# Nanobody variants against a WecB/TagA/CpsF family glycosyltransferase

Target, a WecB/TagA/CpsF family glycosyltransferase: MNSTPNRRRIEFLGCPLDLLSPQDIIEQAKLALVGGKRLRLEGLNVAKLVDARAAPCLMQALHQAEHIHIDGAGISLGLKVLGVEAPPRCAGIDLMGLLCEMAAATGASVYLLGARQEVVELTAERLLTRYPGLRIAGLRNGYFSSSEEADVIREVRDSQADMLFIGMSSPRKELLLQTHWSDLGVKVGMGVGGSFDVLSGQLPRAPRWVQRIAMEWLFRLLLEPRRLLWRYVYSNSIYLLLLAATRMGLTRRSKVRVQS

Starting nanobody, numbered sequentially along the chain: EVQLVESGGRLVRTGGSLRLSCAASGFTVNDYLMGWFRQAPGKEREVVAAILPRSGAATHASFVKGRFTISRDNAKNTVYLQMNSLKPEDTAVYYCAAQKNSGSMGERNFDYWGQGTQVTVSS

This is the structural model for those sequences.
């Protein structure tokens, strides 16, 4: 079977973004598992877009990732404002769930890296319960020094895991994946941020009605206001200015551009 | 001193069932990631199943296909491997292993090993 979905990468406000459905991403992951191109999966949200524009190392990590999916509702809104037709967004926690379901069905194993020890252990328990047959090749908390990092990467490689989920904050998860990609040995790598905290039950997921009205970001802000408040104010303000400038033609339009 | 003692290995016919036991001393099995490995003649040692510390959630190798179940009895400080629908390819020496830290489930990450128990499945 040699079918490969058409890859459509655009430049959106200076950042790479792939216009692939979650189903297309799962099919690409299946191909990686059987010897296809290895995949680094990243999600784009407003905060990451703004941060990457100011941080060359993060921007480089995004450019080198094989798939950058629409993670934040703000990205979907901005694409609509600029008239770009795009697939539905898929939050990283939801894409992680789809990948775990696929892993259970195909016999692929997963490695969980990040969060506090209790959180990552509970995450593993919840995933094993939710996806019967899922294989966990290992788990490791995210509390290690730069001097320990090489040993952690070796542990992931030696586990022979097919897929790696990194539950760390941005940009640490993107840079770790970029820096060690050749040494990790995994077929699919994905940064999932705080998804372990939600999956473990340590933080609630927004109710479905909040998710339906695209207000999940506000729900998260109310749960962790000190950490998130300034980030949201700063990032959204810059993002809206960029959108307004692009919409009014004050900068060159960053329309669909096919990238290899 | 830490010791793991496997028992229950024997000759069984194809389609039969067998339960392996691993009695642990020197530590509490609830606090360790416990695993079963096997090594067939001429093959590398491979993980069969593992059980997480505290929660007791289990993961099994793909070749198990639902036939084997790892479990834990904290009161007896013992880990079990229930083996059903046995096939000749399941013939191997089975090892119990433990690691203190919940790290990778590869062979190299397990600190303590039992002596092994022979399981032979006749056609």
């Amino acid at each position: 079977m040699n079918s490969t979905p058409n890859r459509r990468r655009i430049e959106f406000l200076g950042c790479p973004l792939d216009l692939l459905s979650p189903q297309d991403i799962i099919e690409q992951a299946k191909l990686a598992l059987v010897g296809g191109k290895r995949l680094r999966l990243e999600g784009l949200n407003v905060a990451k877009l703004v941060d990457a524009r100011a941080a060359p190392c993060l921007m480089q990590a995004l450019h080198q990732a094989e798939h950058i999916h629409i993670d934040g509702a703000g990205i979907s809104l901005g694409l609509k404002v600029l008239g770009v037709e795009a697939p539905p967004r898929c939050a990283g926690i939801d894409l992680m769930g789809l990948l775990c379901e696929m892993a259970a069905a195909t016999g692929a194993s997963v490695y969980l890296l990040g969060a506090r020890q209790e959180v990552v252990e509970l995450t593993a328990e919840r995933l094993l319960t939710r996806y019967p047959g899922l294989r966990i090749a290992g788990l490791r908390n995210g509390y290690f020094s730069s001097s320990e990092e090489a040993d952690v990467i070796r542990e992931v490689r030696d586990s022979q895991a097919d897929m790696l989920f990194i539950g760390m904050s941005s940009p640490r998860k993107e840079l770790l994946l970029q820096t060690h990609w050749s040494d990790l040995g995994v077929k699919v790598g994905m940064g999932v941020g705080g998804s372990f905290d939600v999956l473990s039950g340590q933080l609630p997921r927004a109710p479905r009605w909040v998710q339906r009205i695209a207000m999940e970001w506000l729900f998260r802000l109310l749960l962790e206001p000190r950490r998130l408040l300034w980030r949201y104010v700063y990032s959204n303000s810059i993002y809206l200015l960029l959108l307004a400038a692009t919409r009014m033609g004050l900068t060159r339009r960053s329309k669909v551009r096919v990238q290899s | 001193e830490v010791q793991l003692v496997e028992s229950g290995g024997r000759l069984v016919r194809t389609g039969g069932s067998l339960r392996l036991s691993c009695a642990a001393s020197g530590f509490t099995v609830n606090d360790y990631l416990m695993g079963w490995f096997r090594q067939a003649p001429g093959k590398e040692r491979e993980v069969v199943a593992a059980i997480l510390p505290r929660s007791g959630a289990a993961t099994h190798a793909s070749f198990v296909k639902g036939r084997f179940t790892i479990s834990r009895d904290n009161a007896k400080n013992t880990v079990y491997l229930q083996m059903n629908s046995l096939k000749p390819e399941d013939t191997a020496v089975y090892y119990c292993a433990a690691q203190k830290n919940s790290g990778s489930m590869g062979e190299r990450n397990f600190d303590y090993w039992g002596q092994g128990t022979q399981v032979t499945v006749s056609s």

All structures and outcomes here were computed, and none was checked by experiment.

1. Gly106Asn added a side chain at a CDR3 position that had no consistent contact with the target. Predicted binding strength grew relative to the starting design, and the variant became the baseline. Asn106 only grazed target Asp158 and Ser159, but binder Arg108 gained a salt bridge to target Asp158, and binder Asn109 a hydrogen bond to target Glu155. Replacing the flexible glycine may have steadied the loop and positioned these neighbours.

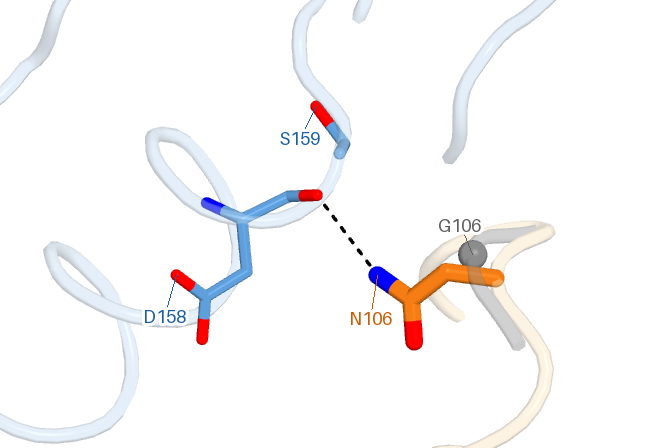
Gly106Asn, with the old residue in gray, the new side chain in orange, and target Asp158 and Ser159 in blue. Here and below, any dashes link polar atoms that lie close in one sampled model; a bond that most other predictions lack is treated as absent in the text.

2. Ser102Trp + Ser104Glu + Asn109Tyr changed three polar CDR3 residues. Ser102 had hydrogen-bonded to target Glu121 and rested against Leu139, while Ser104 and Asn109 had hydrogen-bonded to target Glu155, the serine to its backbone. With these swapped in, the nanobody ended up a much weaker predicted binder, and the baseline stood. No reliable pose emerged to show why. A bulky tryptophan or a glutamate near the acidic Glu155 could have been responsible, but neither was tested alone.

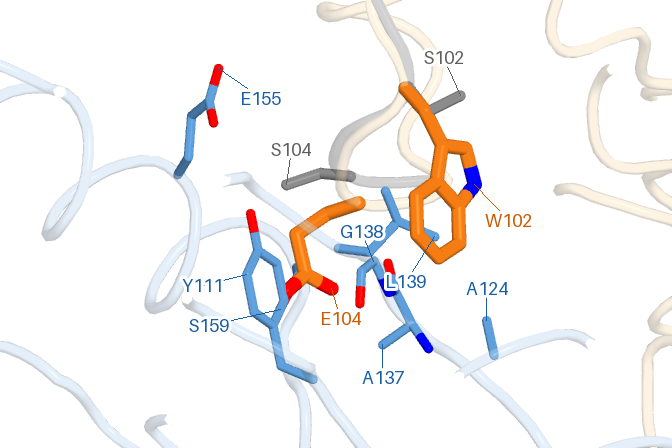
Ser102Trp + Ser104Glu laid onto the earlier pose, with target residues including Tyr111, Leu139 and Glu155.

3. Ser102Pro replaced only the serine that touched target Glu121 and Leu139. According to the prediction, this variant bound far better than the baseline, which it replaced. Pro102 packed against target Glu121 and its backbone hydrogen-bonded to target Gln117, although binder Ser104 lost its bond to the target Glu155 backbone. Proline restricts backbone rotation, so it may have held CDR3 in a shape suited to this surface.

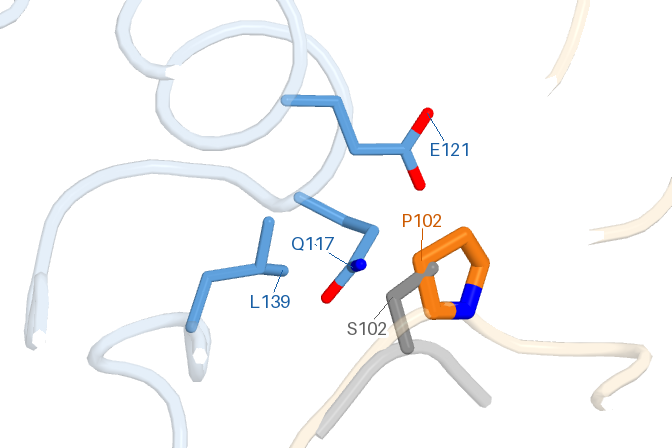
Ser102Pro with target Gln117, Glu121 and Leu139.

4. Ala58Gly removed the methyl group of a CDR2 residue that only brushed target Leu128. The substitution was predicted to be neutral for binding and was not kept. Gly58 made the same faint contact, suggesting that the methyl had contributed little.

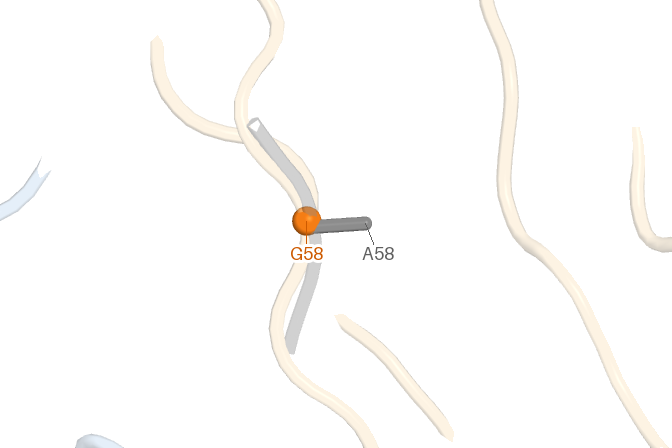
Ala58Gly, with no target residue close enough to be drawn.

5. Ala57Gly trimmed the adjacent CDR2 residue, which lay against target Glu125 and Leu128. As modelled, the variant bound about as strongly as the baseline, and alanine was retained. Gly57 gave up the packing but made a hydrogen bond from its backbone to target Glu125, which may have offset the loss.

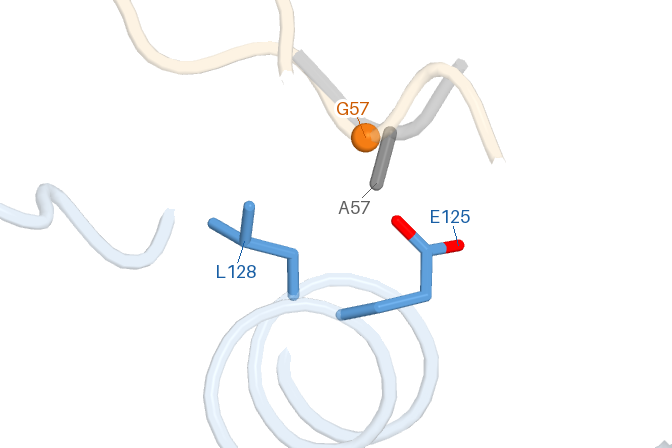
Ala57Gly with target Glu125 and Leu128.

6. Asn101Arg put a long, positive side chain at a CDR3 position with no lasting target contact. The prediction pointed to a gain in affinity, and the substitution was carried forward. Arg101 lay against target Gln117, and binder Pro102 picked up contact with target Leu139. Arginine's length probably let it reach a surface that asparagine could not.

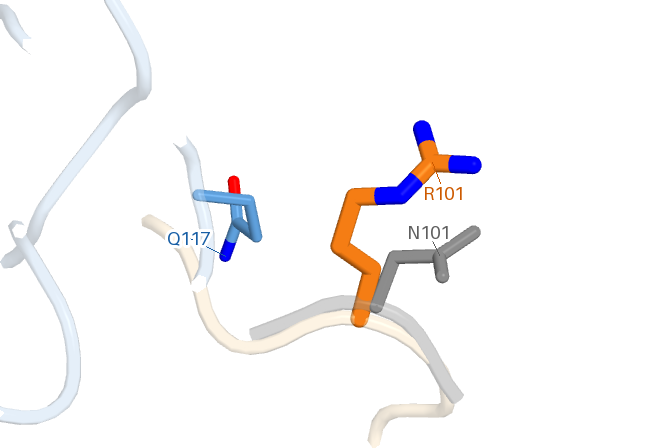
Asn101Arg with target Gln117.

7. Ala58Gly + Thr59Ser + Pro102Lys altered both CDR2 and CDR3. Ala58 had skimmed target Leu128, while Thr59 had packed against that leucine and hydrogen-bonded to the target Ile136 backbone. Pro102 had contacted target Gln117, Glu121 and Leu139. Predicted binding strength shrank sharply, and the variant was dropped. It could not be placed on the target with confidence. Since Ala58Gly alone had been neutral, the likelier causes were the loss of the threonine methyl, the replacement of the rigid proline, or both.

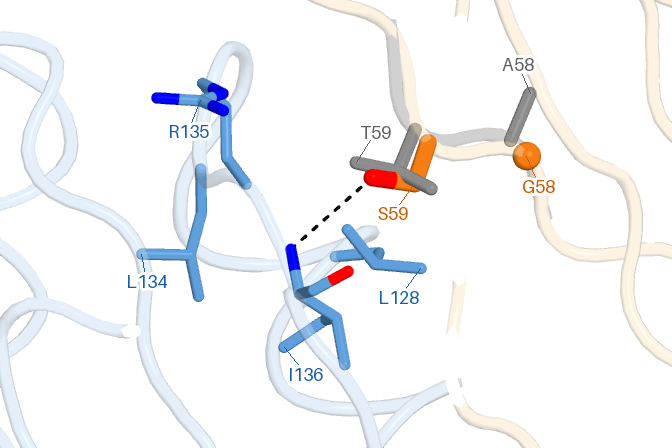
Ala58Gly + Thr59Ser with target Leu128, Leu134, Arg135 and Ile136.

8. Met105Ile changed a CDR3 residue that sat against target Ala137 and shared a backbone-to-backbone hydrogen bond with it. With isoleucine swapped in, the modelled nanobody bound much like the baseline, so methionine stayed. Ile105 preserved both contacts. The position seemed to work largely through its main chain, with room for either hydrophobic side chain.

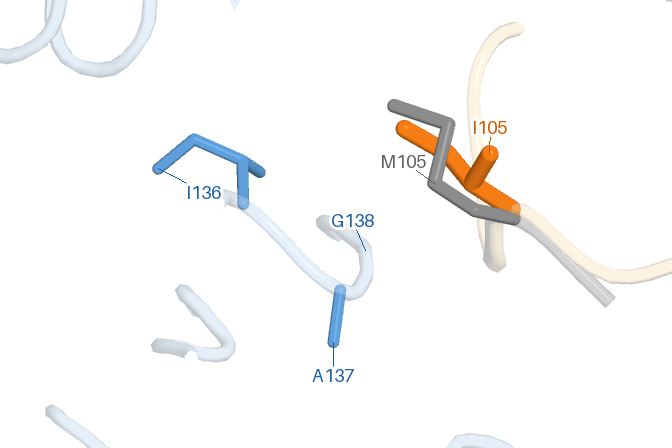
Met105Ile with target Ile136, Ala137 and Gly138.

9. Ser55Thr added a methyl group to a CDR2 residue resting on target Glu125. According to the prediction, the variant bound about as well as the baseline, and it was not adopted. Thr55 touched the same glutamate, as might be expected of so similar a residue. A hydrogen bond appeared between binder Asn109 and target Glu155 but brought no evident benefit.

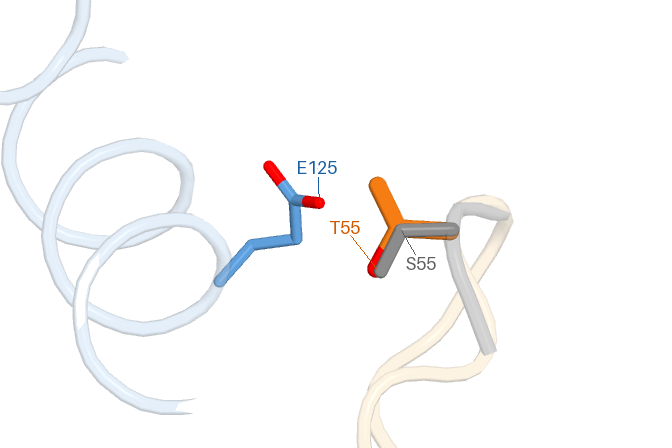
Ser55Thr with target Glu125.

10. Gly103Val placed a branched side chain where the CDR3 backbone hydrogen-bonded to that of Leu139, in a target strand. The substitution was predicted to be highly detrimental to binding and was discarded. No dependable pose was found. Such a close backbone approach may have left no room for valine, or required a conformation that glycine adopts more easily.

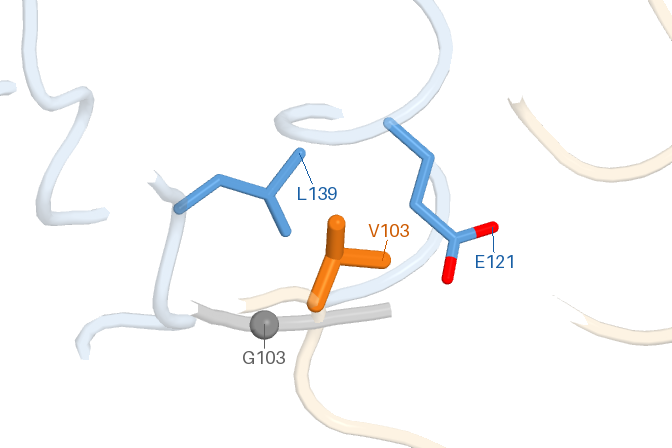
Gly103Val with target Glu121 and Leu139.

11. Thr59Ile exchanged a hydroxyl for an ethyl group in the CDR2 residue that touched target Leu128 and hydrogen-bonded to the target Ile136 backbone. As modelled, the variant bound far less strongly than the baseline and was set aside. The nanobody shifted, bringing Ile59 against target Ile136, Ala137 and Leu139. Binder Leu52 left target Ala124, Glu125 and Leu128 for Glu121, while binder His60 and Ser62 formed hydrogen bonds to target Ile136 and Ser109, respectively. Threonine's hydroxyl and smaller size had probably helped seat CDR2 on the target helix.

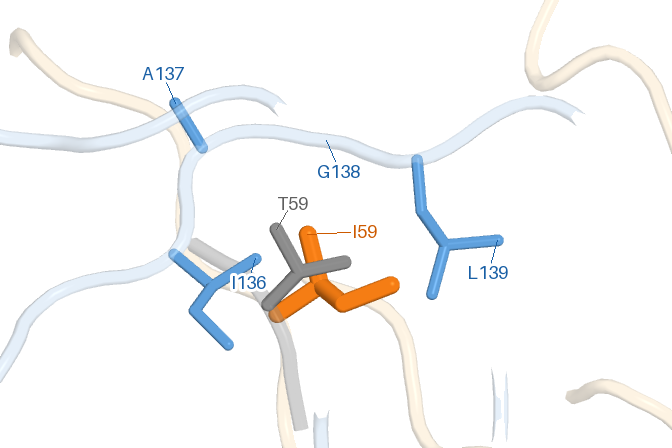
Thr59Ile, with the old binder laid onto the new pose beside target Ile136, Ala137, Gly138 and Leu139.

12. Ala57Lys introduced a long, charged side chain where alanine met target Glu125 and Leu128. The prediction indicated a large loss in affinity, and the baseline was unchanged. There was no trustworthy pose from which to read contacts. Given that glycine had been tolerated, lysine was probably too large for the site, despite the opposite charge on Glu125.

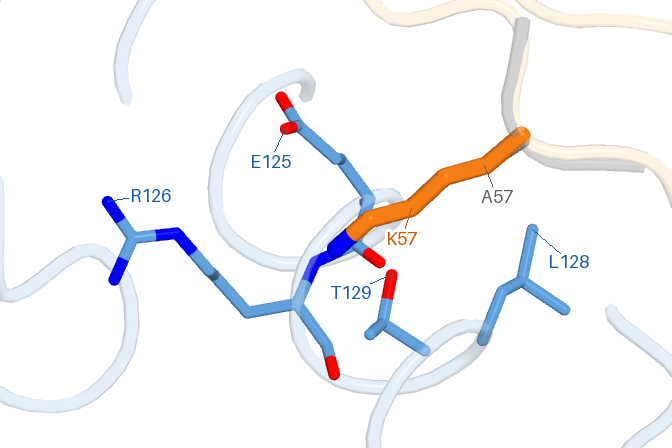
Ala57Lys laid onto the earlier pose, with target Glu125, Arg126, Leu128 and Thr129.

13. Ala58Phe put an aromatic ring on the CDR2 residue that lightly touched target Leu128. Predicted binding strength held about level, and the substitution was not taken forward. Phe58 still made only glancing contact. With both glycine and phenylalanine tolerated, this side chain probably pointed away from the interface.

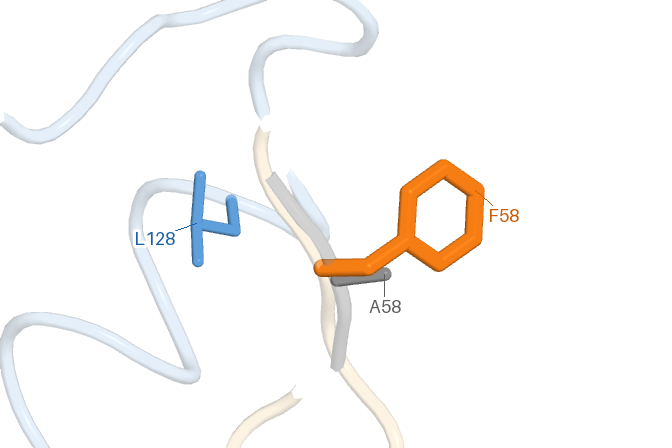
Ala58Phe with target Leu128.

14. Thr59Ser + Arg101Glu + Asn109Tyr combined one CDR2 and two CDR3 substitutions. Thr59 had engaged target Leu128 and Ile136, Arg101 had lain against target Gln117, and Asn109 had just reached target Glu155. The nanobody ended up a much weaker predicted binder, and none of the three was kept. Its position on the target was uncertain, and the cause was not isolated. Thr59Ser was shared with variant 7, but the charge reversal at position 101 could also have mattered against a largely acidic site.

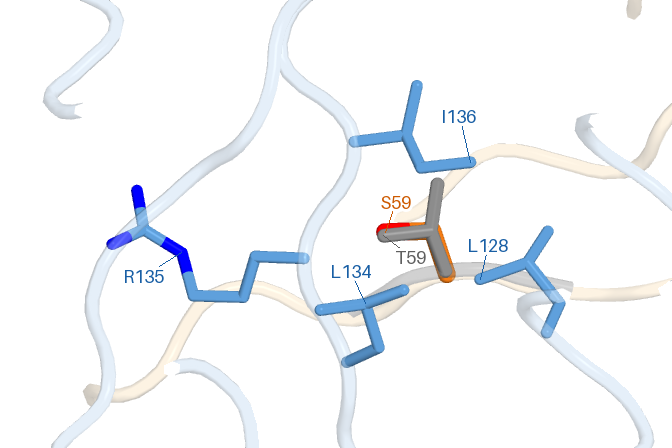
Thr59Ser laid onto the earlier pose, with target Leu128, Leu134, Arg135 and Ile136.

15. Arg108Glu reversed the charge of a CDR3 residue that formed a salt bridge with target Asp158 while lying near target Arg154. According to the prediction, the variant bound far worse than the baseline, so arginine remained. Glu108 lost the salt bridge and put a negative charge beside Asp158. Pairing with that aspartate apparently mattered more than relieving any repulsion from Arg154.

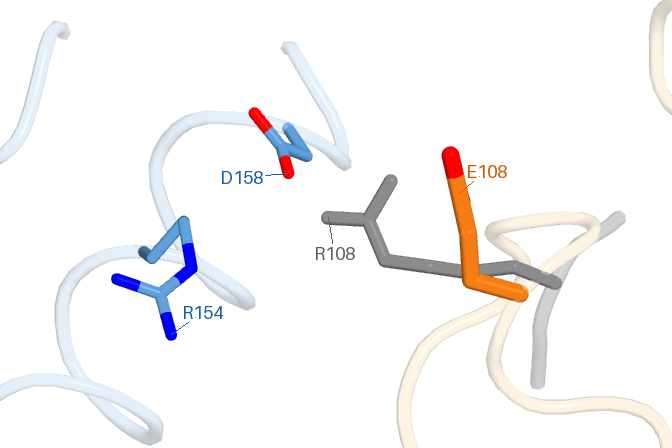
Arg108Glu with target Arg154 and Asp158.

16. Ser55Lys + Ser104Thr + Asn109Tyr enlarged three side chains. Ser55 had rested on target Glu125, Ser104 had hydrogen-bonded to target Tyr111, and Asn109 had made marginal contact with target Glu155. The combination was predicted to be beneficial for binding and became the baseline. Lys55 stayed against target Glu125, though close to the like-charged Arg126. Thr104 hydrogen-bonded to target Tyr111 and Glu155 and packed against both, as well as Ser159. Tyr109 lay across target Glu155 and Asp158, hydrogen-bonding to the latter. Elsewhere, binder Ala57 and Asn106 gained hydrogen bonds to target Glu125 and Asp158, respectively, binder Pro102 lost contact with target Leu139, and binder Arg101 came near target Arg140. Fuller packing and hydrogen bonding around the acidic helix may explain the gain, but no single substitution could be credited. The result also suggested that Tyr109 alone had not caused the losses in variants 2 and 14.

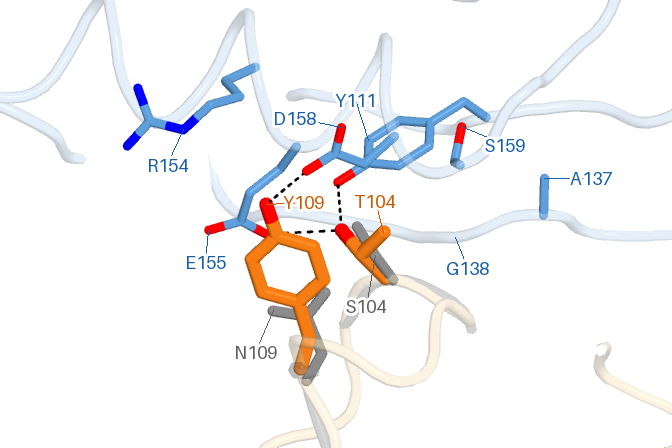
Ser104Thr + Asn109Tyr with target residues including Tyr111, Glu155, Asp158 and Ser159.

Variant 16 was the best design overall, with far better predicted binding than the start. It carried Ser55Lys + Asn101Arg + Ser102Pro + Ser104Thr + Gly106Asn + Asn109Tyr.

Final sequence: EVQLVESGGRLVRTGGSLRLSCAASGFTVNDYLMGWFRQAPGKEREVVAAILPRKGAATHASFVKGRFTISRDNAKNTVYLQMNSLKPEDTAVYYCAAQKRPGTMNERYFDYWGQGTQVTVSS

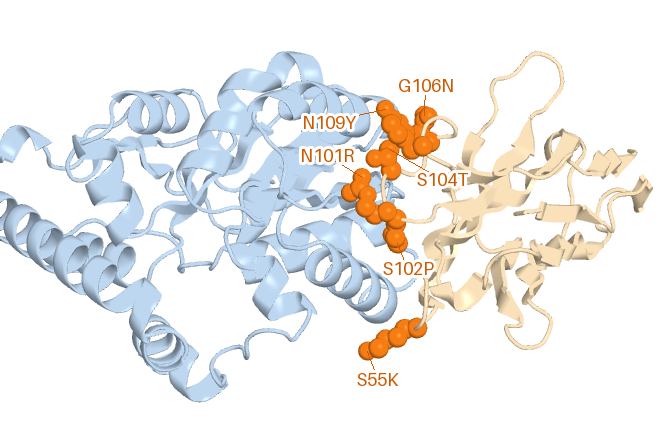
The final complex, with the target in pale blue, the binder in pale orange, and side chains that differ from the start as orange spheres.

The predictions favored a CDR3 whose backbone paired with target Leu139 and Ala137, using glycine at binder position 103 and either methionine or isoleucine at 105. Beside these, they favored a rigid proline at 102 and a long arginine at 101, near target Gln117. The target patch around Glu155 and Asp158 was best matched by a positive arginine at binder position 108 and asparagine at 106. The hydroxyl-bearing Thr104 and Tyr109 also fitted there, though their benefit was seen only together with Lys55.

In CDR2, the predictions favored threonine at 59, bridging target Leu128 and the Ile136 backbone, and a small residue at 57, while positions 55 and 58 were permissive. Binder Leu52 packed along the target helix and binder Arg54 formed a salt bridge with target Glu121, but neither was varied. The single substitutions predicted to cost the most binding, and so the ones to avoid, were a long lysine at 57, a nonpolar isoleucine at 59, a branched valine at 103 and a negative glutamate at 108.